# Designing a minibinder for an HPr-rel-A system PqqD family protein

Our target is an HPr-rel-A system PqqD family protein from Sphingomonadales.

Target sequence: MIQKYRAAPKDDLIWHDLDSMTLIFHRPSGITHMLADPVPAIIEVMEDAPLSAAEIASRLTASFDVEAGADSENIVLARMEELLALGLVSRVSG

Starting binder: SDEDKEILELLKMGGKMITTDPEKARKFQKELRKILKEVEEAGYDEDSIKKAVKKVKKLIKKIFN

In silico complex, binder last:
Amino acid sequence: MIQKYRAAPKDDLIWHDLDSMTLIFHRPSGITHMLADPVPAIIEVMEDAPLSAAEIASRLTASFDVEAGADSENIVLARMEELLALGLVSRVSG
Amino acid sequence: SDEDKEILELLKMGGKMITTDPEKARKFQKELRKILKEVEEAGYDEDSIKKAVKKVKKLIKKIFN
């Protein structure tokens, strides 16, 4: 079974784009998080459906014209752990 | 002006910064704290808020360009 993730509900998040940084206010926690590129894109690609880390990495590499692989998936996984700890993403049982 | 006030309020509620480059995060957070202190000392008037938001945008470009 491949682990999938989902973004926090849209209604829980207030976004402000400041060039290469996104401010995300998380209503339930009352905390503003500061996400540098490409981290906001990790959340954005999950807008419509839960995705695995490999699927997220693939979508990011397609957007940024770089090779997908273990390195890009590992980068996504590391950021995912931070986003999970902050409540900005959650795990989905599938 | 209203957008600038909203951005500043969000920055004041700041938590963790997530980035692929922790050294840039430390530098940004250090400079951000100085900017927030300056606007606090000025009393959050409209001119100081506008200046603070402008400084933050320049800082983002400088560090994460």

Every structure and effect we discuss is a model's prediction, plausible but untested by experiment.

## 1. I7W + T19L + T20Q

We begin with binder Ile7, which rests against target His16 and Leu18, while binder Thr19 and Thr20 only graze the target. The mutant ranks worse. The model cannot place it reliably; perhaps tryptophan is too bulky here.

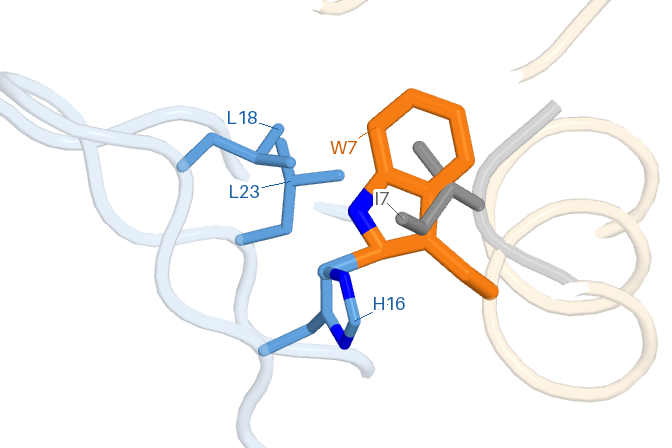
I7W beside target His16, Leu18 and Leu23, with the old side chain gray, the new one orange and target residues blue. The close-ups each come from a single predicted structure, whose polar contacts are dashed; a bond that most other predictions lack is treated as absent in the text.

## 2. I7R + I18F + F64I

Binder Ile7 changes again, along with Ile18, which contacts target Val39, Glu82, Leu83 and Leu86, and Phe64, which lies against target Met21 and Ala36. The calculation strongly disfavors this mutant. No convincing complex forms, possibly because several hydrophobic contacts are disturbed at once.

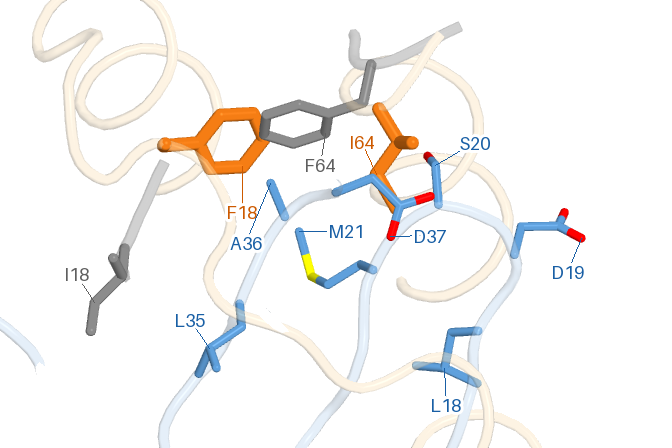
I18F and F64I, laid onto the earlier pose, near target Met21, Leu35 and Ala36.

## 3. E6Q + T20E

Binder Glu6 hydrogen-bonds to target His16, and Thr20 skims target Arg79. The ranking hardly moves, so we keep the starting design. Glu20 forms a salt bridge with Arg79 while Gln6 loses the hydrogen bond, and the two may cancel.

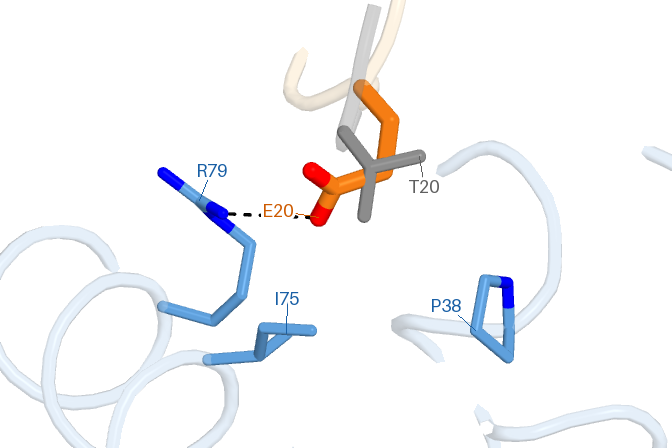
T20E near target Pro38, Ile75 and Arg79.

## 4. E6G + K16E + L32F

Besides Glu6, we change binder Lys16, whose backbone pairs with target Met34, and Leu32, which touches that same methionine. The predicted loss is large. With no dependable pose we can only guess why, though glycine often destabilizes helices.

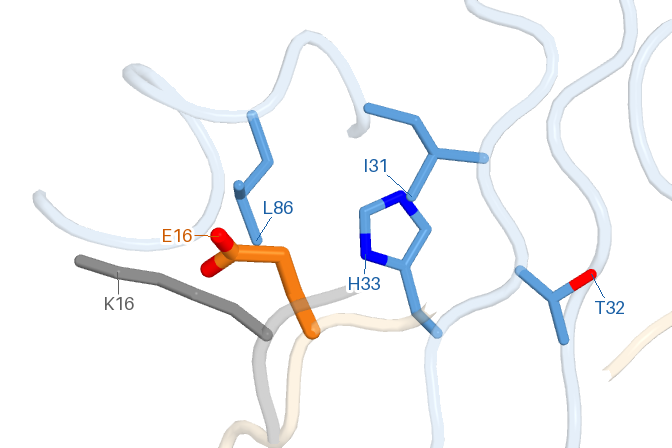
K16E near target Ile31, His33 and Leu86.

## 5. E6N + L11A + I60Y

Binder Glu6 meets target His16, Leu11 meets target Leu23, and Ile60 meets target Leu18 and Met21. This combination is expected to reduce affinity. Its placement is uncertain, but alanine may leave a gap, and tyrosine may crowd its neighbors.

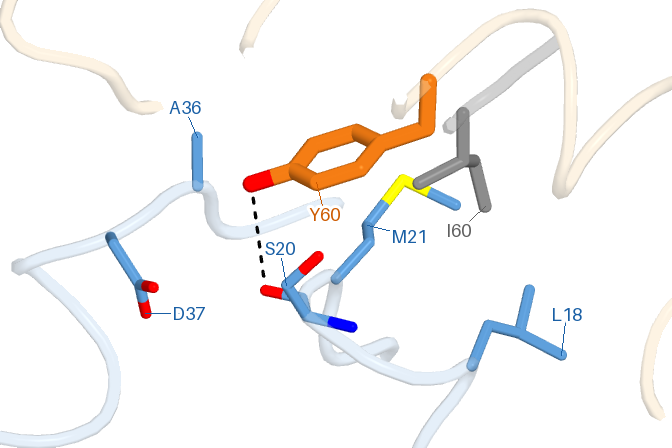
I60Y near target Leu18 and Met21.

## 6. G14R + T19N + K57R

All three binder residues are marginal: Gly14 brushes target Thr32, Thr19 target Val39 and Arg79, and Lys57 target Leu18. The mutant ranks better and becomes the running best. Asn19 now hydrogen-bonds to target Arg79 and the Asp37 backbone, and Arg57 reaches the target's Asp17 backbone. These polar anchors probably outweigh a few contacts lost elsewhere.

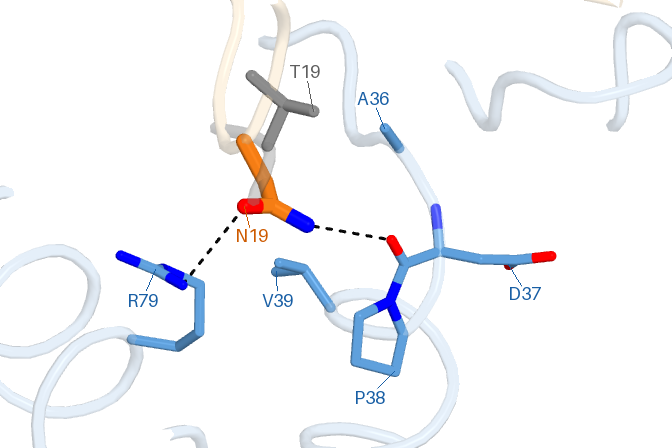
T19N near target Asp37, Val39 and Arg79.

## 7. E6Y + L10I + R57I

Binder Glu6 and Arg57 hydrogen-bond to target His16 and Asp17, while Leu10 sits against target Leu23 and Phe25. The modelled interaction gets much weaker. No clear pose emerges; isoleucine cannot replace arginine's hydrogen bond, which may contribute.

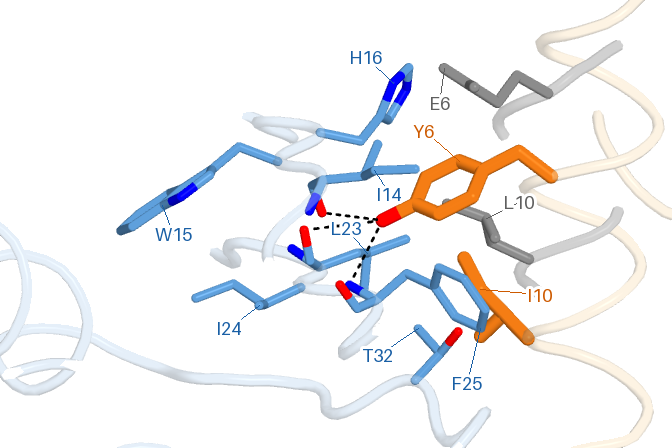
L10I and E6Y near target His16, Leu23 and Phe25.

## 8. I7N + M13V + I60V

Binder Ile7 touches target His16 and Leu18, Met13 touches target Phe25, and Ile60 touches target Leu18, Met21 and Met34. We see essentially no predicted change, and the running best stands. Asn7 and Val13 largely let go, but Val60 holds Leu18 and Met21. A new salt bridge from binder Glu6 to target Arg27 may compensate.

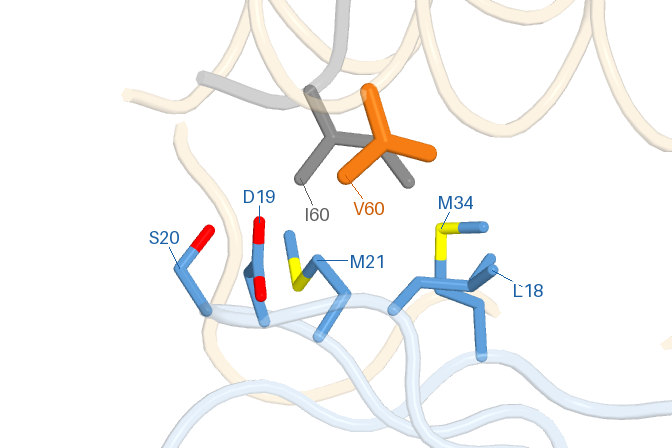
I60V near target Leu18, Met21 and Met34.

## 9. E6A + M17I + N19Y

Binder Glu6 bonds to target His16, Met17 leans on target Met34, and Asn19 bonds to target Asp37 and Arg79. The result is a predicted loss. Tyr19 moves to target Leu35 and Leu86, and those hydrogen bonds vanish, as does the backbone pairing with Met34. The binder's strand has probably slipped.

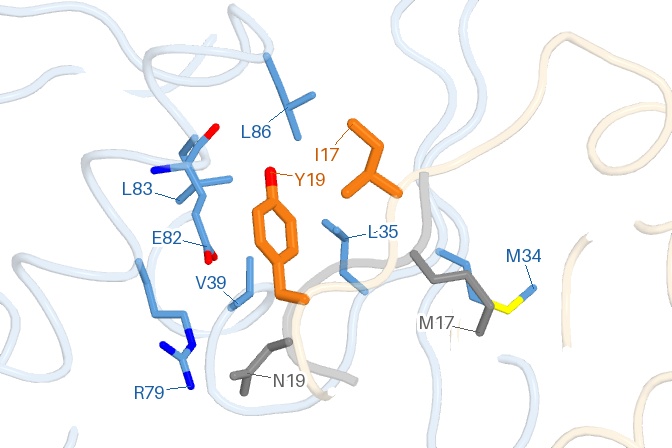
N19Y and M17I near target Met34, Leu35 and Leu86.

## 10. L10M + K30R + L59A

Binder Leu10 contacts target Leu23, Phe25 and Thr32; Lys30 and Leu59 make no lasting contact. The calculation favors this mutant, so we carry it forward. Met10 keeps those partners and adds target Ile14, His16 and Ile24. Its long, flexible chain likely fills this patch better, although the other mutations could help the fold.

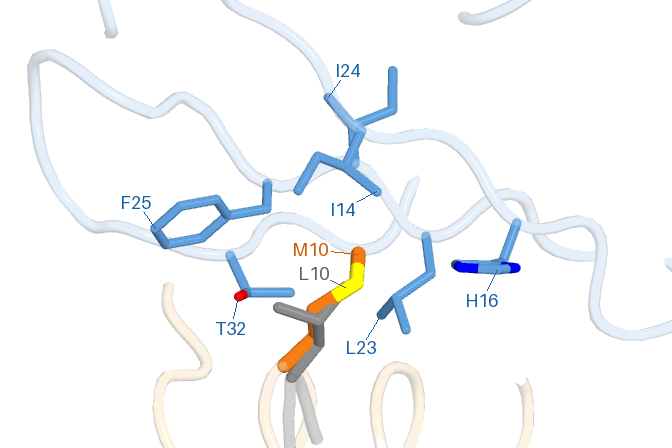
L10M among target Ile14, His16, Leu23, Ile24 and Phe25.

## 11. E3L + K16F

Binder Glu3 lies against target His16, and Lys16 pairs with target Met34 through its backbone. Here we have a predicted gain, and a new running best. Leu3 stays on His16, and Phe16 covers target Thr32 and Met34. Notice that the strand shifts, with binder Met17 now pairing with Thr32. Added hydrophobic contact plausibly pays for the lost backbone bonds to Met34.

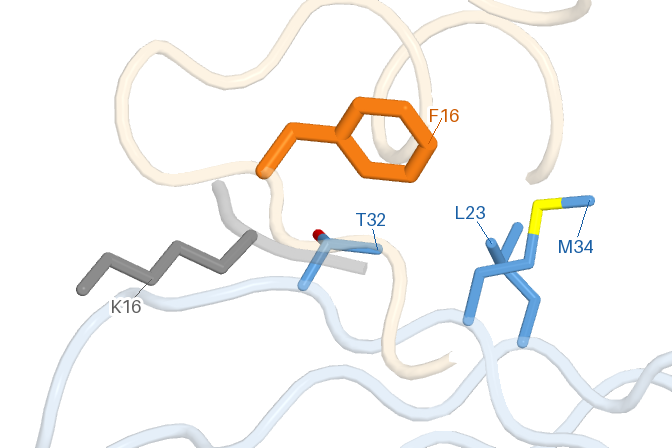
K16F, with the old binder laid onto the new pose, near target Leu23, Thr32 and Met34.

## 12. I7L + M13I + R57N

Binder Ile7 touches target His16 and Leu18, Met13 touches target Phe25 and Thr32, and Arg57 bonds to the target's Asp17 backbone. These modest-looking swaps rank far worse. Ile13 adds target Ile31, but Leu7 loses Leu18, Asn57 falls short of Asp17, and binder Glu6 loses its bond to His16. The helices probably lose their grip on this stretch.

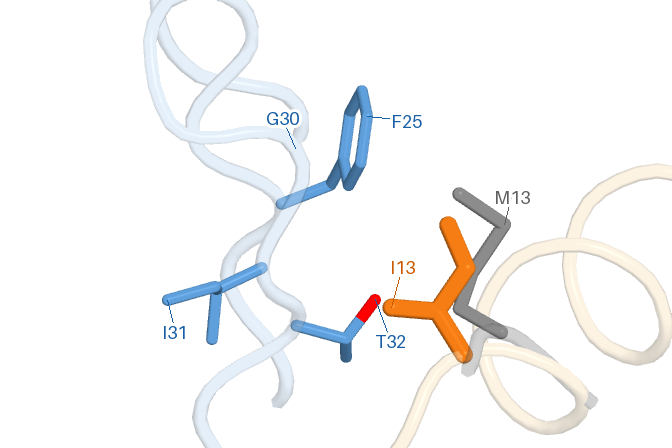
M13I near target Phe25, Ile31 and Thr32.

## 13. R57K + F64E

Binder Arg57 bonds to target Asp17, and Phe64 covers target Met21 and Met34. The modelled interaction weakens. Lys57 touches target Leu18 without the hydrogen bond, and Glu64 leaves the methionines to bond with target Ser20. That polar contact seems a poor trade for an aromatic ring against nonpolar side chains.

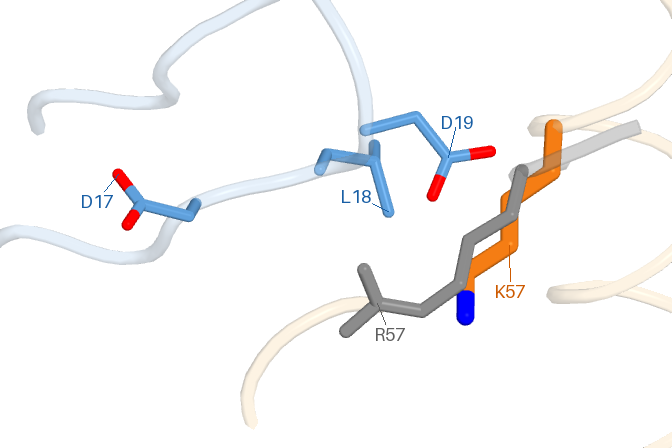
R57K near target Asp17, Leu18 and Asp19.

## 14. E9L + G15I + I18V

Binder Glu9 has no stable partner, Gly15 pairs with the target's Thr32 backbone, and Ile18 now rests on target Met34. The mutant is expected to enhance affinity and takes over as the running best. Ile15 covers Thr32 and Met34, binder Arg14, Phe16 and Val18 pair along the target backbone from Thr32 to Ala36, and Val18 contacts target Leu35 and Val39. Replacing glycine with strand-favoring isoleucine may stabilize this alignment.

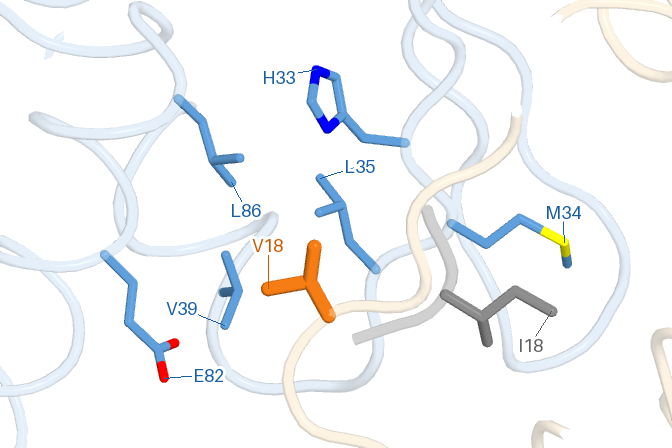
I18V, with the old binder laid onto the new pose, near target Met34, Leu35 and Val39.

## 15. V56K + I60W + N65Q

Binder Ile60 sits against target Leu18, Met21 and Met34, while Val56 and Asn65 are peripheral. The predicted loss is severe. No reliable complex appears, as with tyrosine at position 60, which suggests limited room there.

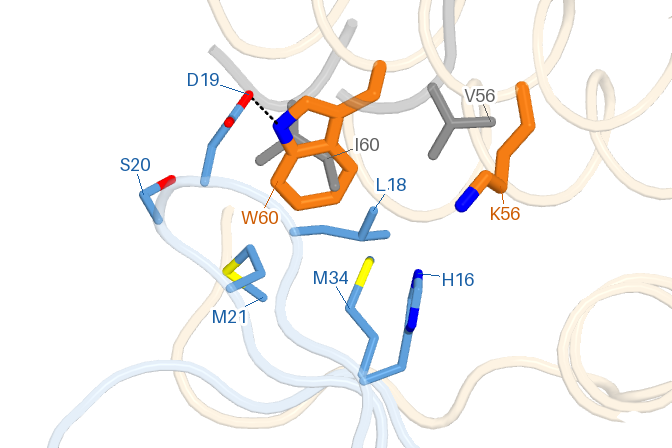
I60W and V56K near target Leu18, Met21 and Met34.

## 16. M10F + L11T + F16I

Binder Met10 fills the patch around target Phe25, Leu11 touches target Leu23, and Phe16 now contacts target Ile31, His33 and Leu86. The mutant is heavily disfavored by the calculation. Its pose is unresolved, perhaps because both the helix and the strand lose well-fitted side chains.

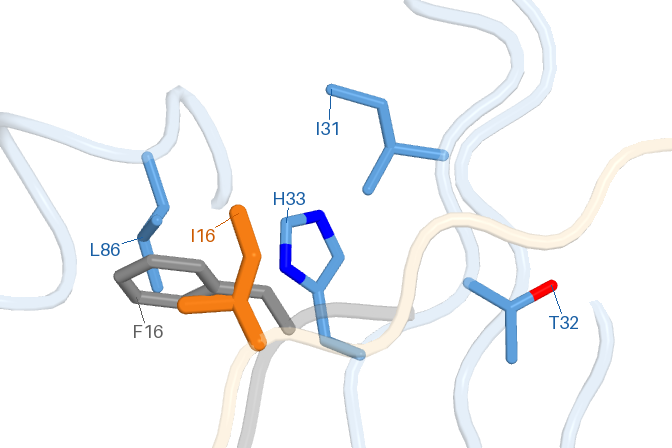
F16I near target Ile31, His33 and Leu86.

## 17. R14G + M17F + V18I

Binder Arg14 pairs with target Thr32, Met17 touches target Met34, and Val18 touches target Leu35 and Val39. The mutant ranks about level, and we do not adopt it. Phe17 adds target Met21, and Ile18 adds target His33 and Leu86. But Gly14 loses its pairing and binder Phe16 loses Leu86, so the effects may balance.

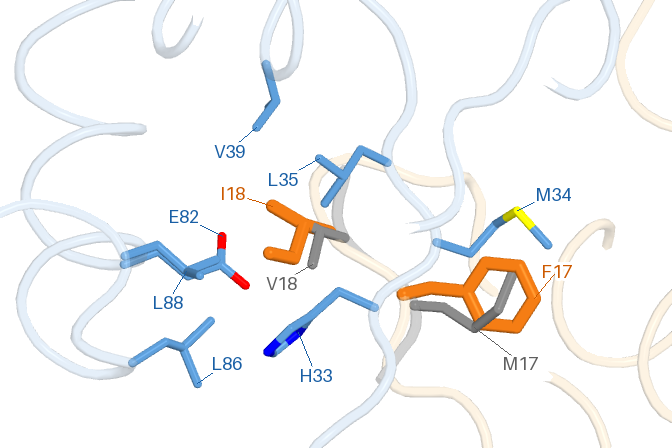
V18I and M17F near target His33, Met34, Leu35 and Leu86.

## 18. M17F + T20V + I60V

Binder Met17 contacts target Met34, Thr20 contacts target Met21, and Ile60 contacts both, plus target Leu18. The modelled interaction gets stronger, and we keep all three mutations. Phe17 stays on Met34, Val20 makes only glancing contact, and Val60 retains Leu18 and Met21. These contacts do not explain the gain.

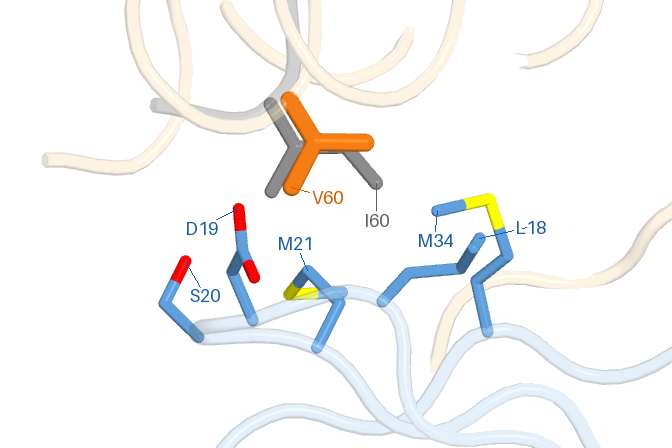
I60V near target Leu18, Met21 and Met34.

## What this target wants

That last mutant is our overall best, ranking far better than the start, with a confidently predicted interface.

Final binder: SDLDKEILLMLKMRIFFVNVDPEKARKFQRELRKILKEVEEAGYDEDSIKKAVKKVRKAVKKIFN

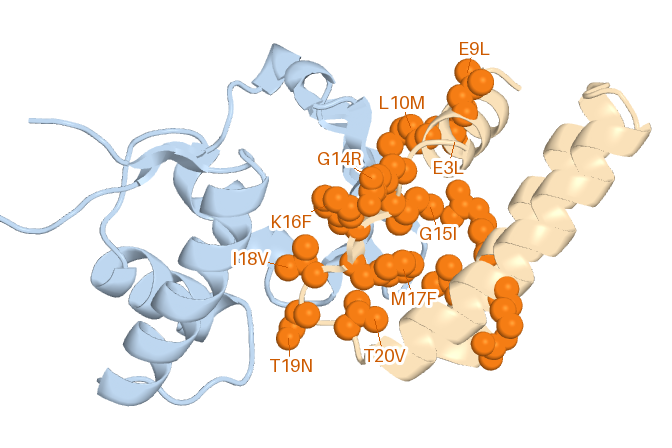
The final complex, with the target pale blue, the binder pale orange and side chains that differ from the start as orange spheres.

Because mutations came in groups, single-position preferences remain inferences. The predictions favor a binder strand paired with the target backbone from Thr32 to Ala36 and lined with hydrophobic side chains: Ile15 and Phe17 on target Met34, Phe16 toward target Ile31, His33 and Leu86, and valine or isoleucine at 18 against target Leu35 and Val39.

On the binder's helices, they favor flexible Met10 across target Ile14, Leu23 and Phe25, with Ile7 and Leu11 alongside, and a compact Val60 and aromatic Phe64 by target Met21. Around these, the favored polar anchors are binder Glu6 to target His16, Asn19 to the target's Asp37 backbone, and Arg57 to its Asp17 backbone.

The calculation disfavors mutants that put large aromatics at binder positions 7, 10, 18 or 60, shrink Leu11, place a charge at 64, or give up the hydrogen bonds of Asn19 or Arg57.